# Minibinder mutations against a DUF4274 domain-containing protein

The target is a DUF4274 domain-containing protein from Bacteroidota, and the sequence here may be one domain of it. Its site spans helices and loops, mixing acidic side chains with aromatic and aliphatic ones.

Target sequence: MLNDKEKHLINSFEGNNNLKKWIKSIKESNNPFFLKESAETYNWDDGFELPSIIANHPYCDKGTALTLFWLAEGIVYHKGEIAKDEYNGDWVNFCEMIGDKLINETYKEGAVSFNPGLSRVSIYKYKKCGIPEAPYKPVEGVKNR

Starting minibinder, 70 residues: SERERRLRRRLREAAREARARIRAGEPAYVAIREVYDEAPDELKAFFVLRESGFPPFVRFRHYIFRLLRQ

Predicted complex (target, then binder):
Amino acid sequence: MLNDKEKHLINSFEGNNNLKKWIKSIKESNNPFFLKESAETYNWDDGFELPSIIANHPYCDKGTALTLFWLAEGIVYHKGEIAKDEYNGDWVNFCEMIGDKLINETYKEGAVSFNPGLSRVSIYKYKKCGIPEAPYKPVEGVKNR
Amino acid sequence: SERERRLRRRLREAAREARARIRAGEPAYVAIREVYDEAPDELKAFFVLRESGFPPFVRFRHYIFRLLRQ
């Protein structure tokens, strides 16, 4: 779980725009909940370096990776609704990278749960679009079993 | 400015509506998406940047998350 010290650090990094220290703390962490909370608190206007470091982190579990995918609107990219242009190359690269890693089962199930809350209609539409199930299949954290 | 005050007010209204839907049982992603889709065009336009490197909903959701934590 995420402790109060970790919560305070994340809020301080975001509040002071201290990206370098934030990234250093992420690299030193072995807690997937610290990774997840960082991704959720992060202002994505600040670029894709921090999210990419989380996505490639040794302790990033499947729940954290799914969180990253949905925070980036990866489902929108993989539905083909937004084409690559002169401004969105980093977004395209991130969505391709994390989607490919999810589809190839790179991430192991860990303590972090993730459920996108999809209706049966949405799941049907994603299947019709040809999106493999992994990016939209829920995962339940092992600790909560 | 008056425009900024109006936009902040509309954002707070959007956050209150999202919270109500979440409390009624909707998953947060769905609730925030629905609130965005129903938002006035002027609020949606605030999150559209010509040089944006990702969908405007990403920025909208971040602002809503910050308000929900207050």

All structures and outcomes here are computed, not measured. Target residues are always labelled as such, and all others belong to the binder, which initially meets the site through helix 2, helix 4 and the loop before helix 4. Each mutant is made from and compared with the incumbent, the best design so far, and its mutations carry forward only if it takes that place.

## R33Y

Does R33Y give the target a stronger partner than the starting design? No, a far weaker one is predicted. In helix 2, R33 forms a salt bridge with target E73, whereas the mutant cannot be placed reliably on the target. Tyrosine has no positive charge, so losing that pairing is the likely cause. The starting design remains the incumbent.

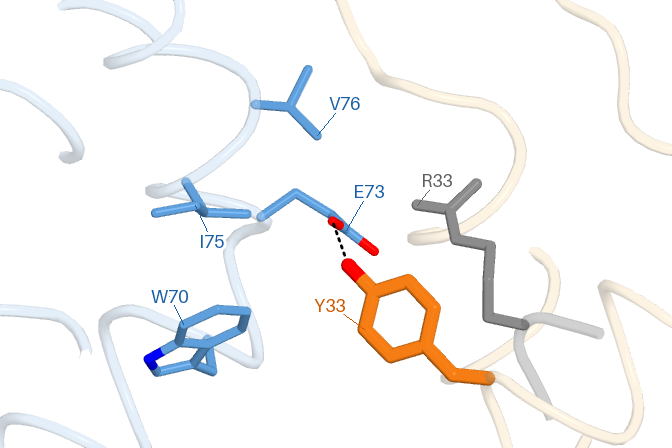
R33Y, with the old side chain in gray, the new one in orange, and target W70, E73, I75 and V76 in blue. The close-ups each come from a single predicted structure, whose polar contacts are dashed; some don't hold up in repeat predictions, and the text doesn't count them.

## R50P

Were the binder to carry R50P, how would it fare? Far better, by prediction, and this mutant becomes the incumbent. Arginine and proline alike only graze target Y87 from this loop position. Elsewhere, Y29 gains contact with target P116, and H62 a hydrogen bond to the backbone of target T41. Proline restricts the backbone and may hold the loop in a favorable shape.

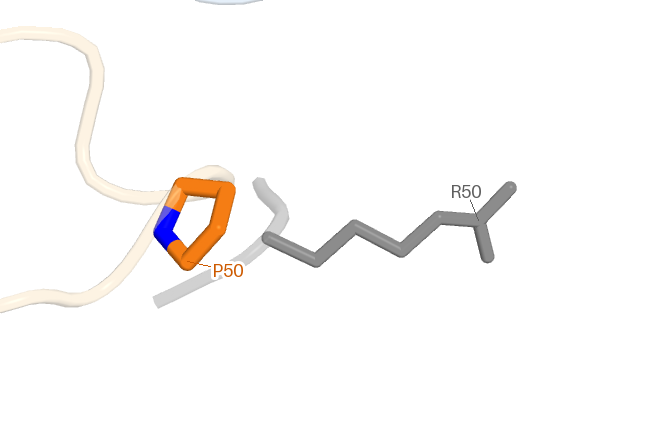
R50P, with no target residue near enough to be drawn.

## H62L

Is H62L bad news for binding? Yes, predicted binding suffers badly, and the incumbent stands. In helix 4, H62 hydrogen-bonds to the backbone of target T41 and Y42 and rests against target N43. Leucine lies against target W44 instead, while V58 loses its own contact there. Nonpolar packing seems a poor substitute for a ring with polar atoms.

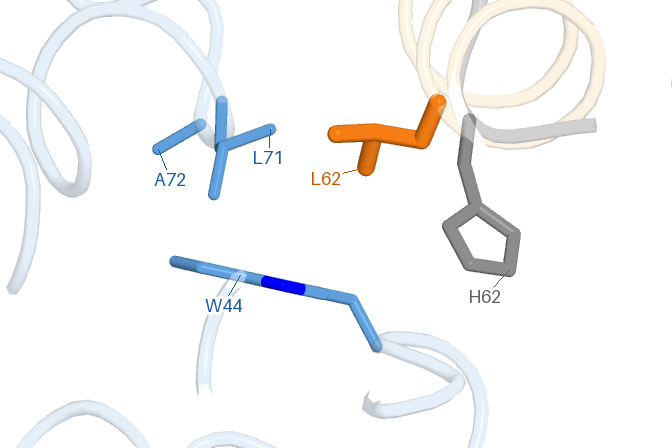
H62L, with the old binder overlaid on the new pose, beside target W44, L71 and A72.

## F54Y

What does F54Y do to target engagement? It is expected to weaken it greatly, so F54 stays. This loop phenylalanine nestles among target W44, D45, F48 and W91, but the tyrosine mutant yields no dependable model of the complex. The only addition is a hydroxyl, which may be too crowded or too costly to bury in this largely aromatic patch.

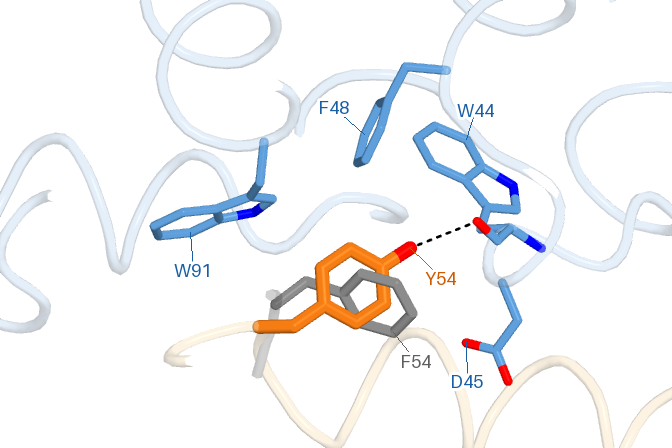
F54Y among target W44, D45, F48 and W91.

## F57K+V58F

Does binding rise after F57K+V58F? No, it is predicted to fall sharply, and neither mutation is kept. Both original helix 4 residues touch target E73, and V58 also meets target W44 and A72. The mutant has no trustworthy placement. Phenylalanine may overfill the valine's space, or lysine may sacrifice useful packing, but their effects cannot be separated.

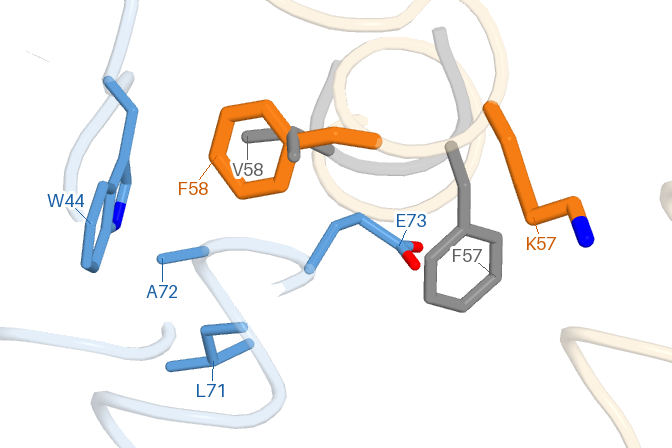
F57K+V58F beside target W44, L71, A72 and E73.

## G53Q+R61M

Will the G53Q+R61M mutant bind worse? Yes, far worse in the prediction, so the incumbent holds. In the loop, glutamine turns glycine's glancing contacts into packing with target F48, N88 and W91 and hydrogen bonds to the backbone of target Y87 and W91. In helix 4, methionine keeps arginine's contact with target L71 but loses its hydrogen bond to the backbone of target E40. Y29 also parts from target F114 and P116. Such losses may outweigh the gains, though neither mutation can be blamed alone.

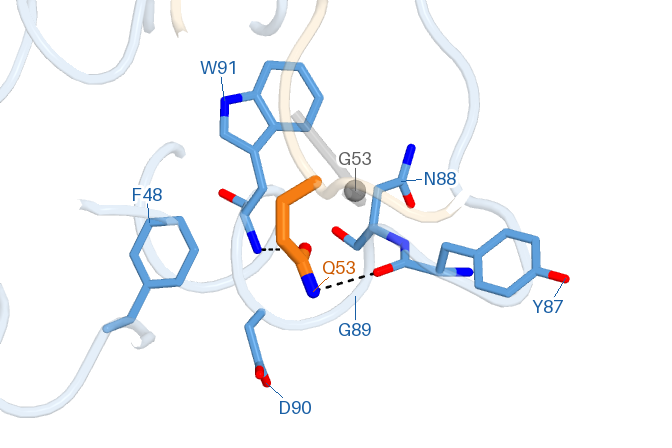
G53Q near target F48, Y87, N88 and W91.

## S52K+H62Y

Does S52K+H62Y offer the target a stronger partner? Yes, a stronger one is predicted, and it becomes the incumbent. Where S52 hardly reaches target D45 from the loop, lysine lies against it and hydrogen-bonds to its backbone. Y62 trades histidine's bonds to the target backbone for a hydrogen bond to target E14, and covers target Y42 as well as N43. Longer reach may help at either position.

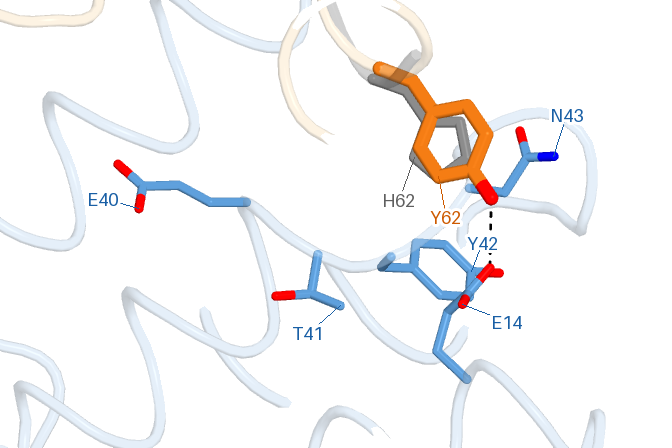
H62Y beside target E14, T41, Y42 and N43.

## V58S

How would a binder carrying V58S compare with the incumbent? It is predicted to do worse, so valine stays. V58 fits against target W44, A72 and E73, while serine offers a hydrogen bond to the backbone of target L71 instead. That bond apparently fails to repay the lost nonpolar packing.

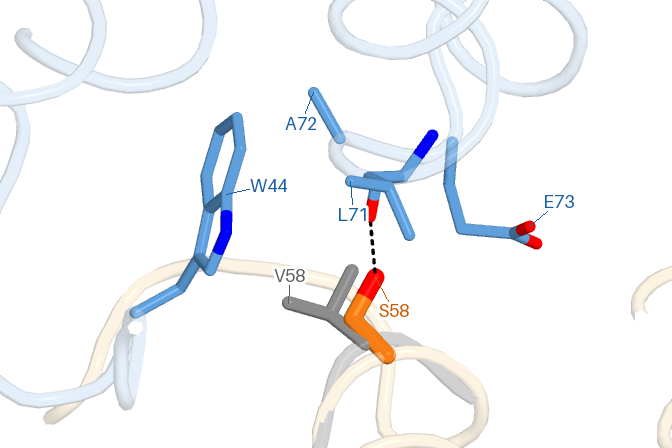
V58S beside target W44, L71, A72 and E73.

## F47L

Does F47L spell trouble for binding? No, the prediction is about level, and the incumbent is unchanged. Neither residue at this helix 3 position has lasting contact with the target, which may explain the tolerance. Elsewhere, L49 replaces K52 in packing against target D45.

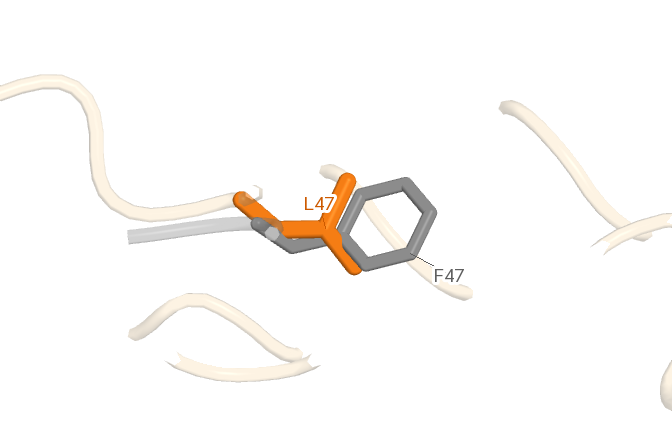
F47L, with no target residue within drawing range.

## E26L

What follows for target engagement from E26L? Stronger engagement is predicted, making this the new incumbent. Neither glutamate nor leucine steadily touches the target from this loop. Elsewhere, R61 gains target W44 and moves its hydrogen bond from the backbone of target E40 to that of target L71, while Y62 gains target T41. Removing a negative charge may suit an acidic target, but no direct contact explains the result.

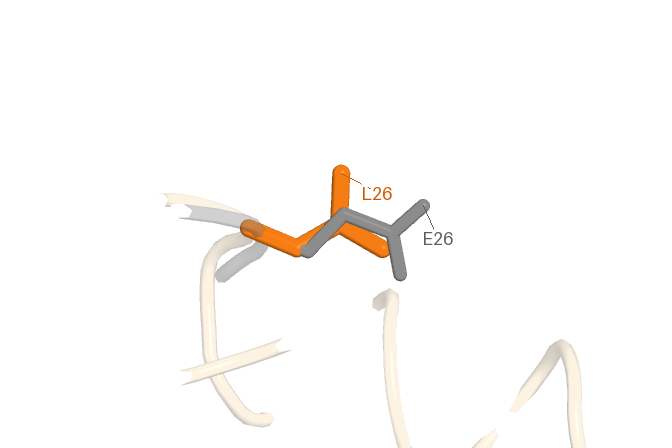
E26L, with no target residue close enough to show.

## F54V

Does binding increase with F54V? No, computed binding falls, and the incumbent keeps F54. Phenylalanine spans target W44, F48 and W91, whereas valine reaches only target F48. K52 also loses its hydrogen bond to target D45. In this version of the loop, valine seems too small to cover the aromatic patch.

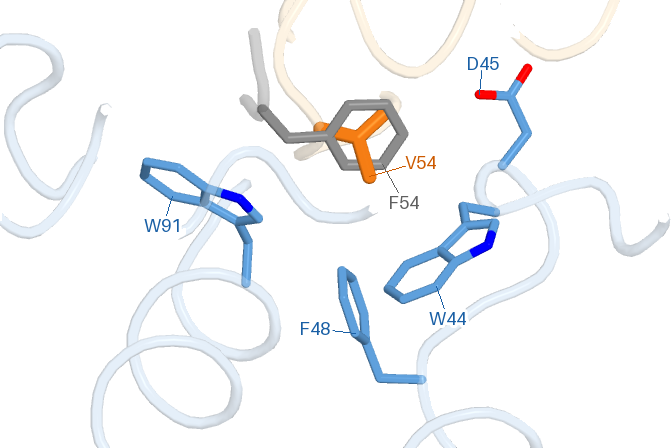
F54V among target W44, D45, F48 and W91.

## Y62H

Is the Y62H mutant going to bind worse? Yes, it is modelled as far worse, so tyrosine stays. Histidine retains target N43 and hydrogen-bonds to the backbone of target Y42, but gives up the bond to target E14 and the packing against target T41 and Y42. R61 also loses target W44. This reversal isolates position 62 and suggests that tyrosine's larger ring contributes to the gain from S52K+H62Y.

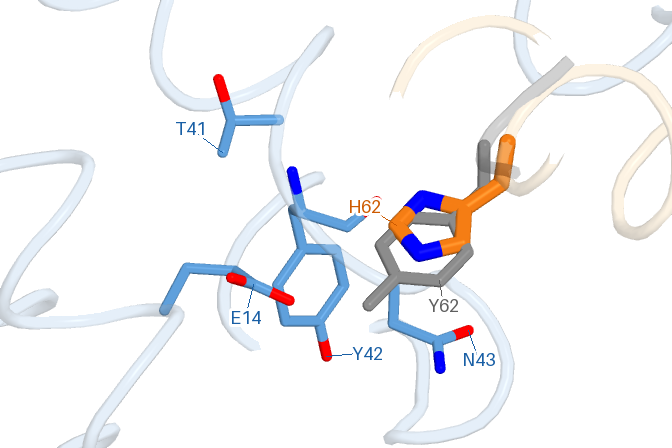
Y62H beside target E14, T41, Y42 and N43.

## Y29L

Does Y29L make a stronger partner for the target? No, a roughly equivalent one is predicted, and Y29 remains. From helix 2, tyrosine contacts target W70, F114 and P116. Leucine contacts target W70 and L71, while neighboring V30 picks up target P116. One set of nonpolar contacts appears to stand in for the other.

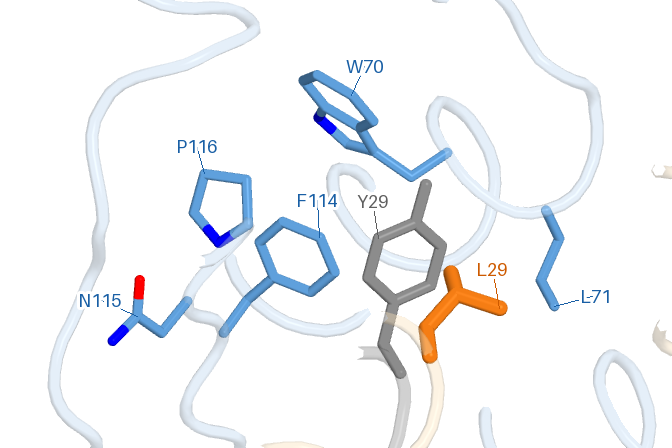
Y29L near target W70, L71, F114 and P116.

## F47L+G53Y+F54V+R61A

Were the binder to carry F47L+G53Y+F54V+R61A, how would it do? Better, according to the prediction, and all four mutations enter the incumbent. Where glycine only skims the surface, Y53 lies against target Y87, N88 and W91 and makes a backbone-to-backbone hydrogen bond with target Y87. V54 keeps target W44 but lets go of target F48 and W91. A61 loses arginine's hold on target W44 and L71, merely brushing the latter, and L47 remains without steady contact. Nearby, L49 gains target D45 and Y87.

Because F54V alone does worse, its context seems to matter: Y53 may take over part of the aromatic patch from F54. Still, no single mutation can be given the credit.

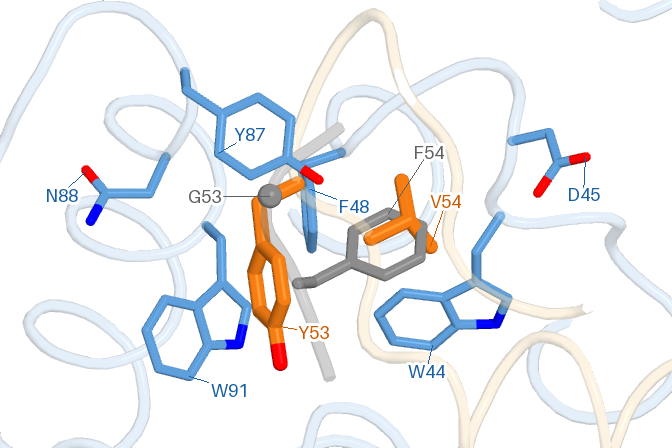
G53Y+F54V among target W44, F48, Y87, N88 and W91.

## K52E

Is K52E harmful to binding? Yes, predicted binding suffers, and lysine is retained. Glutamate loses the hydrogen bond to the backbone of target D45 and only grazes target Y87 and N88. The backbone bonds from L49 and Y53 to target Y87 also disappear. Repulsion from target D45 and D46 may be displacing the loop.

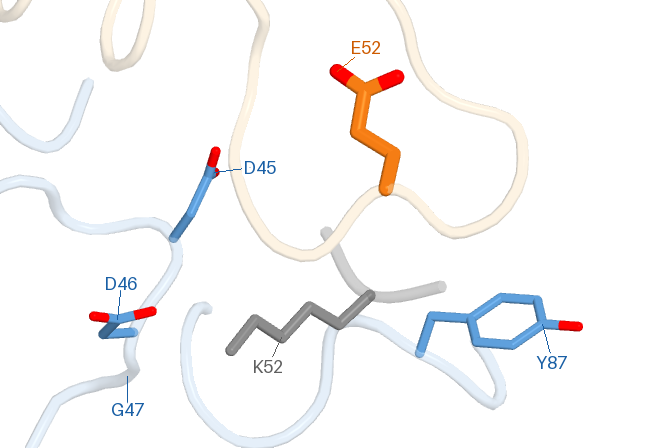
K52E near target D45, D46, G47 and Y87.

## L49R+R59V

How does L49R+R59V affect target engagement? Weaker engagement is expected, so the incumbent stays. R59 in helix 4 rests against target D45 and forms a salt bridge with it, whereas valine scarcely reaches it. R49 takes over that bridge from the loop but lacks L49's backbone hydrogen bond to target Y87. The relocated charge seems not to cover the losses, though either mutation could be responsible.

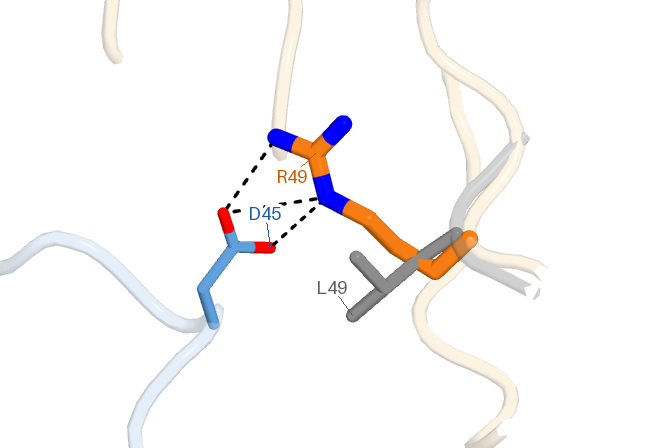
L49R beside target D45.

## V30F+R59Y

Does binding go up after V30F+R59Y? No, it is predicted to drop steeply, and both mutations are set aside. In helix 2, F30 firms up valine's faint contact with target G117. Y59 still lies against target D45, but a hydrogen bond replaces the salt bridge. Lost charge pairing would fit both R59 mutants, although the bulk of F30 could also be at fault.

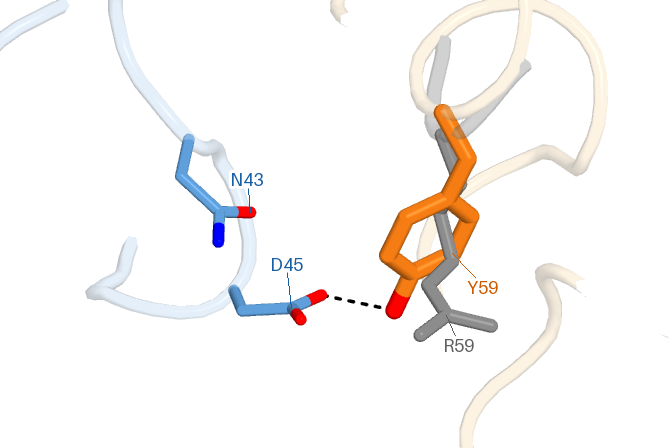
R59Y beside target N43 and D45.

## F65K

Will the F65K mutant bind less well? Yes, by prediction, and the incumbent keeps F65. In helix 4, phenylalanine rests against target E40, while lysine forms salt bridges with target E37 and E40. However, R66 loses its salt bridge to target E14, and R69 its hydrogen bond to target T41. The new charge pairs may come at the expense of their neighbors.

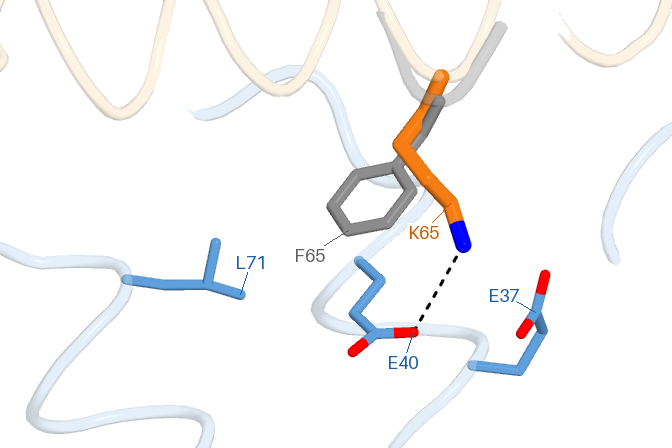
F65K near target E37, E40 and L71.

## The best design overall

The last incumbent carries E26L+F47L+R50P+S52K+G53Y+F54V+R61A+H62Y. It is predicted to bind far better than the starting design, and its interface is modelled with confidence.

Final sequence: SERERRLRRRLREAAREARARIRAGLPAYVAIREVYDEAPDELKAFLVLPEKYVPPFVRFAYYIFRLLRQ

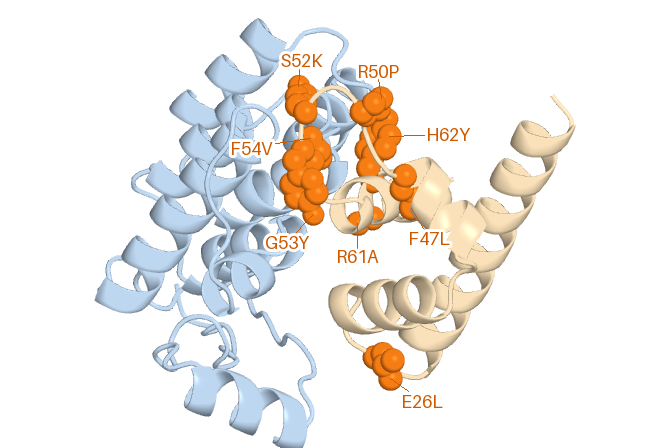
The whole final complex, with the target in pale blue, the binder in pale orange and side chains that differ from the start as orange spheres.

## What this target wants from a binder

The predictions favor well-placed positive side chains facing the target's acids: R33 at target E73, K52 and R59 at target D45, and R66 and R69 at target E14. Single mutations support this at positions 33 and 52, whereas the case for R59 rests on paired mutations, and that for R66 and R69 on modelled contacts.

They also favor close packing over target W44, Y87 and W91, supplied by Y53, V54, P55 and V58. With glycine at 53, position 54 prefers phenylalanine, and valine appears in an improved design only alongside Y53, L47 and A61. Position 62 does best with tyrosine against target T41, Y42 and N43, while position 29 accepts tyrosine or leucine against target W70. Proline at 50 and leucine at 26 help despite little or no direct contact.

The predictions disfavor tyrosine at 33 or 54, glutamate at 52, serine at 58, leucine or histidine at 62, and lysine at 65. A new hydrogen bond or salt bridge is therefore best judged together with the packing and neighboring contacts that it displaces.